Editing an antibody against quinol monooxygenase

The target was a bacterial quinol monooxygenase: MAEGHLHTLVTLRAQPDRVEELRETLLGLFEATRAEPGSVSYHLWQNREDPTEFTFVEAWRDEDALAAHFETDHIQEALTRMPDLLAADMELRQYDFLA

The starting antibody Fv, numbered sequentially along each chain, was: VH: EVKLHQSGAELVNPGASVKISCKAPGYNLAFFIIEWVKQRPGHGLEWIGEILAVIDRLNYNEKFKDKATFTADTSSNTAYMQLSSLTSDDSAVYYCAKDFPKYWGQGTTVTVSS VL: DIELTQSPSSMYASLGERVTITCKASQDISGKLNWFQQKPGKSPKTLIYHADNLMDGVPSRFSGSGSGQDYSLIISSLEFEDMGIYYCLQMKSSPFTFGGGTKLELK

Predicted complex (target, then binder):
Amino acid sequence: MAEGHLHTLVTLRAQPDRVEELRETLLGLFEATRAEPGSVSYHLWQNREDPTEFTFVEAWRDEDALAAHFETDHIQEALTRMPDLLAADMELRQYDFLA
Amino acid sequence: EVKLHQSGAELVNPGASVKISCKAPGYNLAFFIIEWVKQRPGHGLEWIGEILAVIDRLNYNEKFKDKATFTADTSSNTAYMQLSSLTSDDSAVYYCAKDFPKYWGQGTTVTVSS
Amino acid sequence: DIELTQSPSSMYASLGERVTITCKASQDISGKLNWFQQKPGKSPKTLIYHADNLMDGVPSRFSGSGSGQDYSLIISSLEFEDMGIYYCLQMKSSPFTFGGGTKLELK
């Protein structure tokens, strides 16, 4: 199953005075995201040395699953709020699973 | 609220190409699904297709596959639609729209001269 | 392609009247239907998304309902500013398709 899955890292950097609000917003996505048929795994990490930085570690069944994730109301609404919370644009990178 | 701004009206010759821009202040449109829609007088609305640039996802209505090309520029936060090989049937108002779509641009009128 | 049939294609209504516009899909679209209003010379304005969710800033006299193949837009008490053309759009299956529109005019 890991073979053929699409893996993504999404890094978000909070404005210094919005760290808690960003964290709550991102954690609020978990129930709906994990209920998506195409979500294989969905985890959020916070950088220990820079608490403004958060990284989603995600696995999707395929490219269509990732596209469907972006099409959901819960993601589109969250993305609309991001300019008020983030210090920089999000970074999204897609990976092939090797081991 | 969210406001999408499109480039201005175009008067073009048959066979030419035109490129329509779409942007929203404060938003990097590469991260959002952008819909493109055509409206001719008396013909209602037609979905041309959509782009989600951050994951390189393009979905064209087959009717427009050889007519329209979508791109997005992450450095300028602008989405584009290029229309090629223009004919009189391409004379219309073209809209960009965001979020399935919840928000619409003001429209760009393309007039193909005879 | 999924066809959307809007009814009526045009109508006249009086201020304060309850107005119902319907949109019937050629197959199940599982509530993935949006409603738009367009006034002359203006871009479309989204009123309702996913069948029954009212956009922020849209008056509460507008509501949507329906499931499966059959959807309705309801204006509970018609106001002067509600004149225009109403469109439905299905986003269940590509290519996404619009209904033919319903022109609403003041009597």

All structures and binding outcomes here are predictions from modeled interfaces, not measurements.

Round 1 tried VH G26F/L52F/R57K/F100L. VH G26 grazed target P83, L52 lay against target F70, R57 paired with target D64 and touched A67, and F100 rested on target E71 and Q76. Predicted affinity held about level, so the start remained the parent sequence. In a shifted pose, VH F26 found no lasting partner, F52 spread across target L66, A67 and F70, K57 kept the salt bridge, and L100 lost target Q76. Gains and losses may have canceled out.

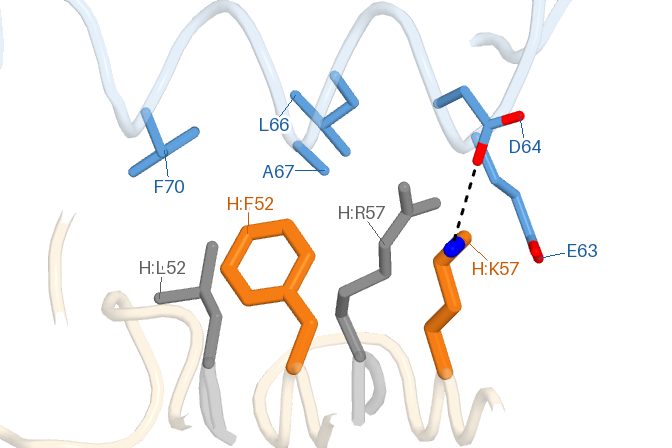
VH R57K and L52F near target E63, D64, L66, A67 and F70, with old side chains gray, new ones orange and target residues blue. The close-ups each come from a single predicted structure, whose polar contacts are dashed; a bond that most other predictions lack is treated as absent in the text.

Round 2 made VH N28K/F31S/D99Y/F100A. In CDR-H1, N28 hydrogen-bonded to target D89 and F31 touched target M90. In CDR-H3, D99 brushed target Q76 and T80, next door to F100. Predicted affinity fell sharply, and the complex could not be modeled reliably. Trading two aromatic rings for small side chains probably removed too much nonpolar surface.

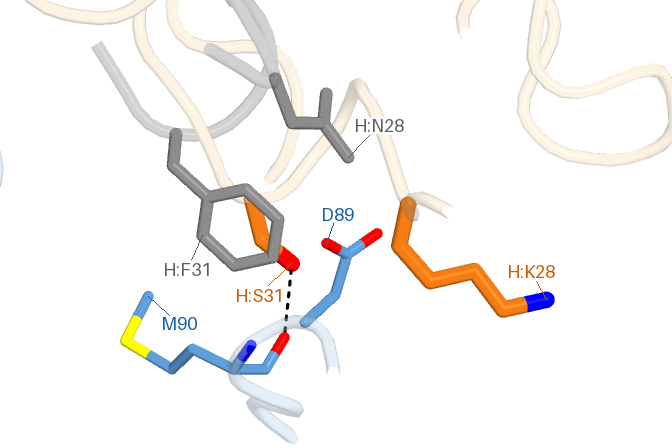
VH F31S and N28K with target D89 and M90.

In round 3 came VH F32I/I33L/V54T/F100W. Along with VH F100, these positions faced a helical stretch: F32 met target L79 and T80, I33 met E71, and V54 met F70 as well as strand residue L92. The set was predicted to destabilize the complex severely, leaving no trustworthy structure. A bulky tryptophan or a hydroxyl on a hydrophobic patch could have been responsible.

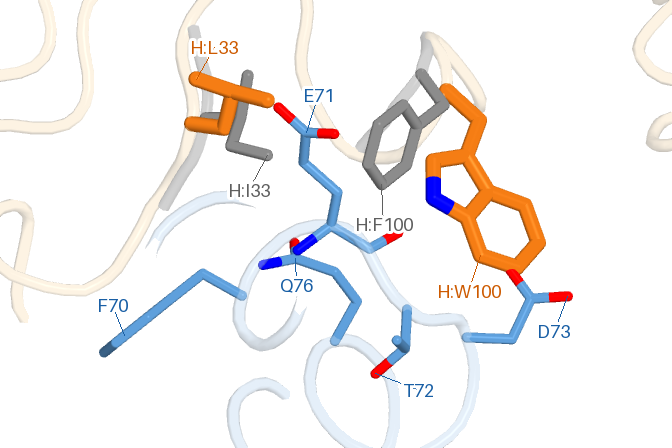
VH F100W and I33L laid onto the parent's pose, near target F70, E71, D73 and Q76.

Round 4 tested VH N28L/F31I/I55L/K98G. VH N28 and F31 held target D89 and M90, I55 in CDR-H2 covered target L66, A67 and L92, and K98 skimmed target T80. Predicted affinity dropped steeply, with no dependable placement. Side-chain shape may have mattered, or glycine may have loosened CDR-H3.

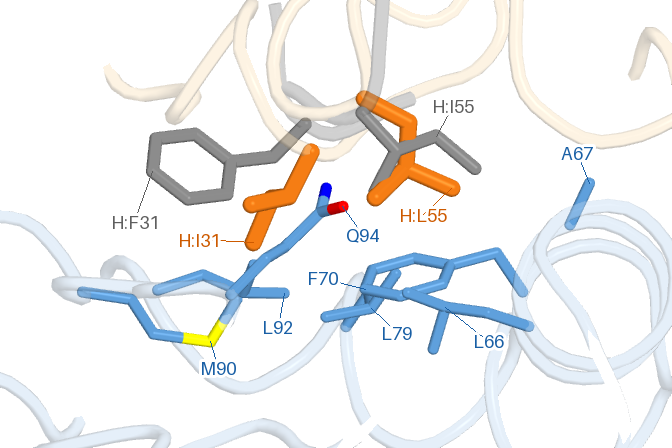
VH I55L and F31I near target L66, A67, F70, L79, M90 and L92.

Round 5 combined VH F31Y/I55T/R57F/D99T, changing the residues beside target M90, L66, D64 and Q76, respectively. A large fall in predicted affinity followed, and the binding mode was uncertain. Phenylalanine could not reproduce the arginine's salt bridge, and VH Y31 and T55 brought hydroxyls to nonpolar contacts, either of which might have hurt.

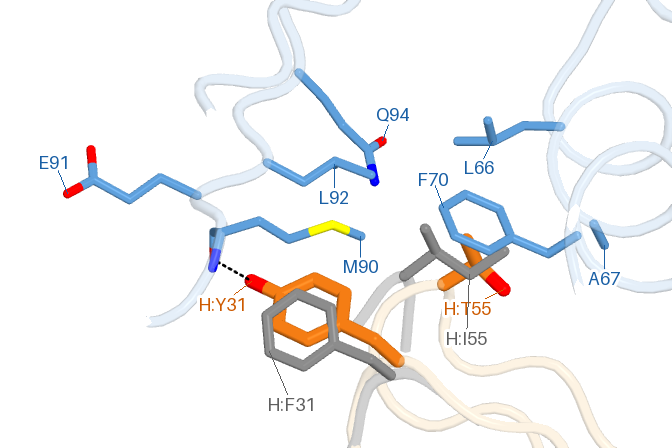
VH I55T and F31Y near target L66, A67, F70, M90 and L92.

For round 6 the swaps were VH Y27F/N28S/F31L/F100G. VH Y27 lay over target T80 and P83, while the others contacted target D89, M90 and the E71/Q76 pair. This was predicted to destabilize the complex greatly, and no convincing pose emerged. As in round 2, losing the rings at both VH 31 and 100 was a plausible cause.

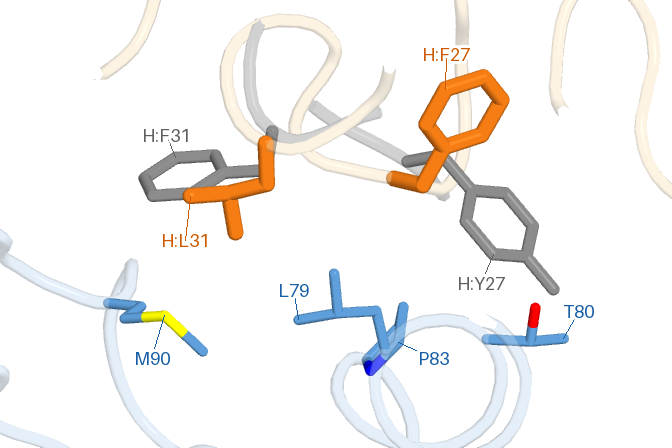
VH F31L and Y27F with target L79, T80, P83 and M90.

Round 7 was the single swap VH D99M, at the aspartate that only brushed target Q76 and T80. Predicted affinity rose, and this became the parent sequence. The methionine settled against both residues. VH F31 also gained target F70, L79 and L92, although VH N28 lost its hydrogen bond to target D89. A flexible, uncharged side chain likely suited this spot, since the nearby target helix already carried acidic D73 and E77.

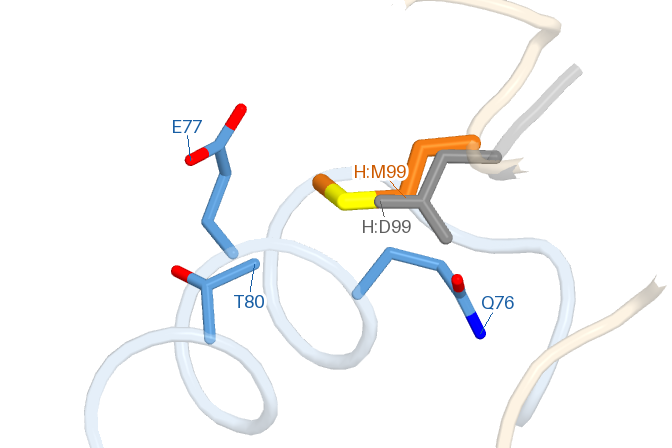
VH D99M with target Q76, E77 and T80.

Round 8 introduced VH Y27F/N28V/F32L/I55V. VH Y27 sat on target T80 and P83, N28 now just grazed D89, F32 touched L79, and I55 touched L66 and A67. The combination was predicted to stabilize the complex, and all four swaps were carried forward. VH F27 added target L79, V28 leaned on D89, and L32 and V55 kept their predecessors' partners. The backbone of VH I33 gained a hydrogen bond to target Q76, and a close approach between the acids VH E50 and target E71 disappeared. Smaller hydrophobic residues may have allowed a better fit, though no single swap could be credited.

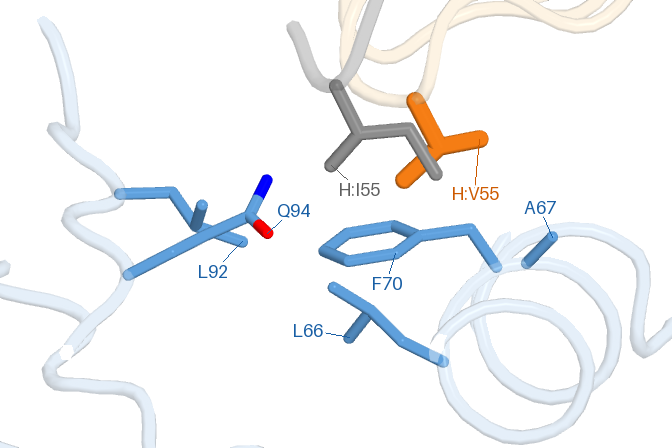
VH I55V near target L66, A67, F70, L92 and Q94.

Round 9 brought VH G26L/L52D/V54E/K98F. VH G26 skimmed target P83, L52 and V54 shared target F70, and K98 now hydrogen-bonded to the backbone of target Q76. Predicted affinity plunged, with no reliable model of the complex. Putting acids against a hydrophobic patch on an acidic surface was probably costly, and phenylalanine could not supply the lysine's bond.

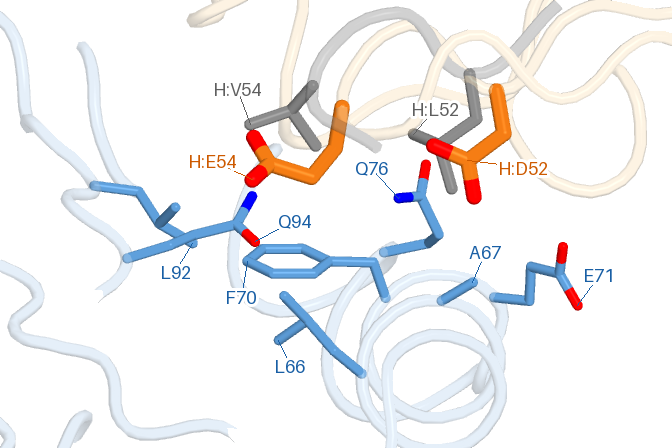
VH V54E and L52D laid onto the parent's pose, near target L66, F70, E71 and L92.

Round 10 paired VH A30T/L32F/F100P with VL D52T. VH L32 touched target L79, and VH F100 now spanned target D73, Q76 and E77. VH A30 and VL D52 had no consistent partners. Predicted affinity fell a long way. VH F32 added target T80, but P100 only grazed D73, and the VH V2 contact with target T80 was among those lost. The missing ring seemed the likeliest cause.

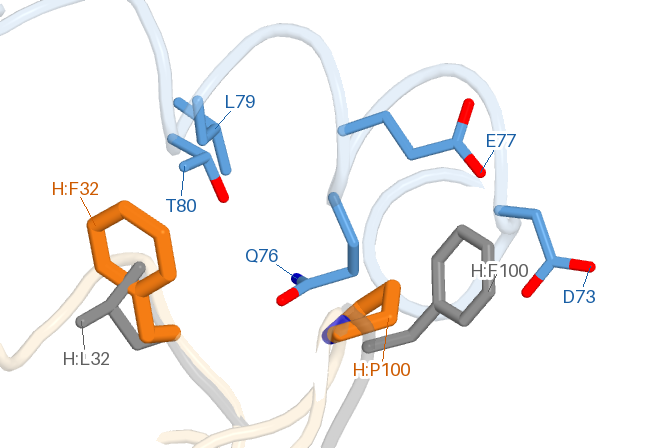
VH L32F and F100P with target D73, Q76, E77, L79 and T80.

Round 11 changed that ring alone, with VH F100T at the contact with target D73, Q76 and E77. The swap was predicted to destabilize the complex heavily. In the new pose, threonine lay loosely near target D64, A67 and E71, and the VH I33 hydrogen bond to target Q76 was gone. A large nonpolar side chain apparently helped seat the antibody, which also fit leucine being tolerated in round 1.

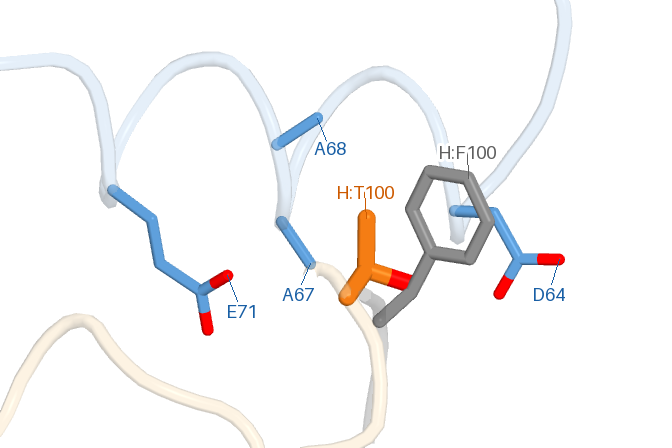
VH F100T near target D64, A67, A68 and E71, with the old binder laid onto the new pose.

Round 12 tried VH F27L/F31L/R57E/F100Y. VH F27 covered target L79, T80 and P83, and F31 nestled among target F70, L79, M90 and L92. VH R57 still paired with target D64, and F100 lay along D73 to E77. Predicted affinity fell drastically, and the pose was unresolved. Reversing the charge opposite target D64 probably replaced attraction with repulsion, while the leucines offered less surface.

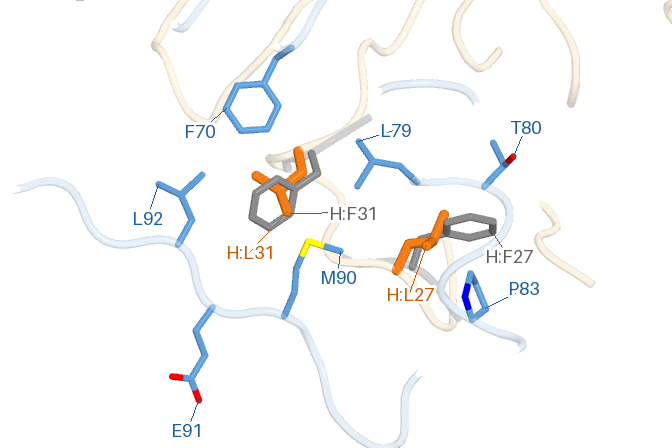
VH F31L and F27L near target F70, L79, T80, P83, M90 and L92.

Round 13 applied VH F27I/F31D/L52R/V54N to residues covering target F70, L79, P83, M90 and L92. It was predicted to destabilize the complex strongly, and no credible arrangement was found. Charged and polar groups would likely have given up water on this greasy surface with little in return.

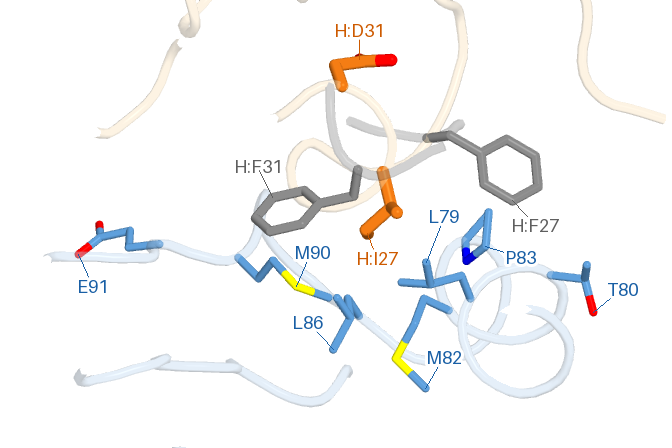
VH F31D and F27I near target L79, T80, M82, P83, L86 and M90.

Round 14 joined VH F27Y/A30P to VL N53K/K92D. Only VH F27 had steady contacts, with target L79, T80 and P83. Predicted affinity rose, making this the new parent sequence. VH Y27 moved to the target loop from L86 to D89 and formed a backbone-to-backbone hydrogen bond with M90. VH V28 shifted onto target L79 and P83, and VH P25 reached P83 too. The other new residues still had no regular partners. Since the start also had VH Y27 without this arrangement, the neighboring VH V28 and P30 may have helped reshape CDR-H1.

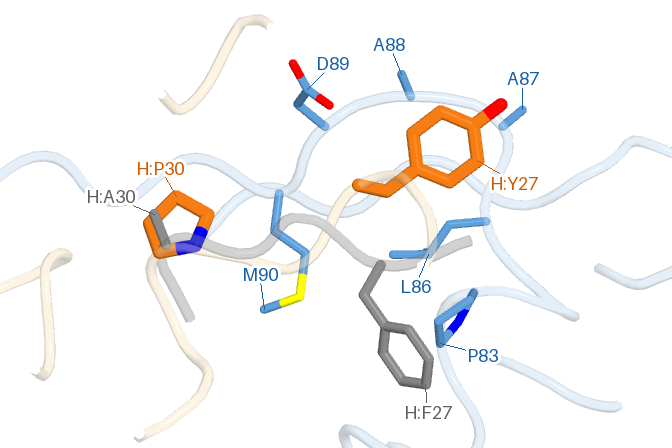
VH F27Y and A30P near target P83 and L86 to M90, with the old binder laid onto the new pose.

Round 15 made VH V28P/L32F/V54R/R57S. VH V28 touched target L79 and P83, L32 touched L79, V54 touched F70 and L92, and R57 paired with D64. Predicted affinity declined steeply. VH P28 made only faint contact, F32 kept target L79, and Y27 slid back toward target T80 and P83. VH R54 hydrogen-bonded to the target L92 backbone and S57 to target E71, but those bonds apparently could not offset the lost packing and salt bridge.

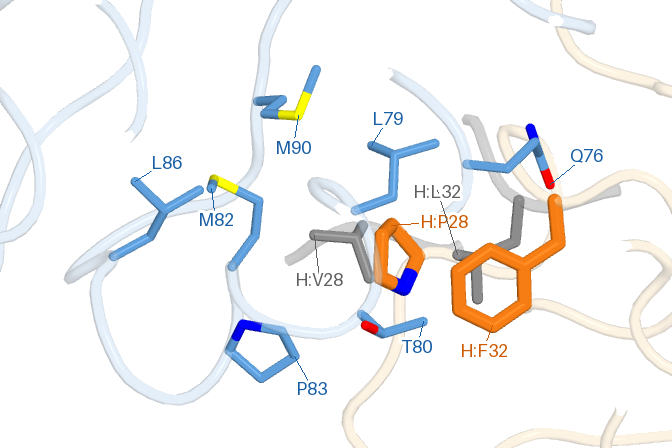
VH V28P and L32F near target Q76, L79, T80, P83, L86 and M90.

The best design came from round 14, with a confidently modeled interface and predicted affinity far above the start. It carried VH N28V/A30P/F32L/I55V/D99M and VL N53K/K92D: VH: EVKLHQSGAELVNPGASVKISCKAPGYVLPFLIIEWVKQRPGHGLEWIGEILAVVDRLNYNEKFKDKATFTADTSSNTAYMQLSSLTSDDSAVYYCAKMFPKYWGQGTTVTVSS VL: DIELTQSPSSMYASLGERVTITCKASQDISGKLNWFQQKPGKSPKTLIYHADKLMDGVPSRFSGSGSGQDYSLIISSLEFEDMGIYYCLQMDSSPFTFGGGTKLELK

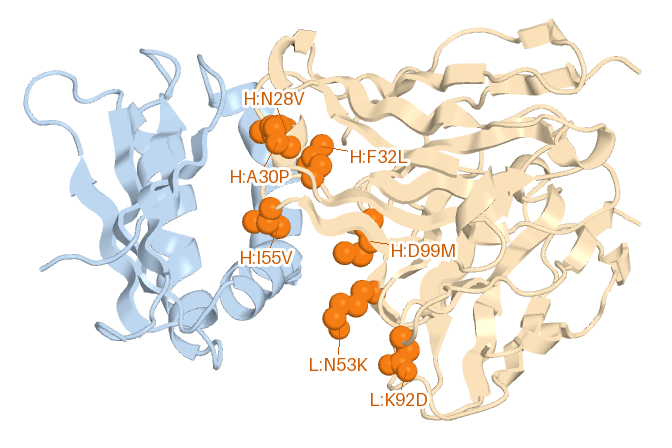
The final complex, with the target pale blue, the binder pale orange and side chains that differ from the start as orange spheres.

For this target, the predictions favor hydrophobic cover over L66, F70, L79, P83, M90 and L92. That means phenylalanine at VH 31, an aromatic at VH 27, and nonpolar residues at VH 28, 32, 52, 54 and 55. They also favor phenylalanine at VH 100, methionine over aspartate at VH 99, and a positive charge at VH 57 facing target D64. Hydrogen bonds worth keeping run from VH K98 and the VH 31 and 33 backbone to target Q76, and from VL H50 to target D73.

The predictions argue against small residues at VH 100, charges on the hydrophobic patch, and losing the VH 57 salt bridge. Every variant that replaced VH F31 also fared badly. Only VH D99M and F100T were tested alone, so the other preferences remain inferences from grouped swaps.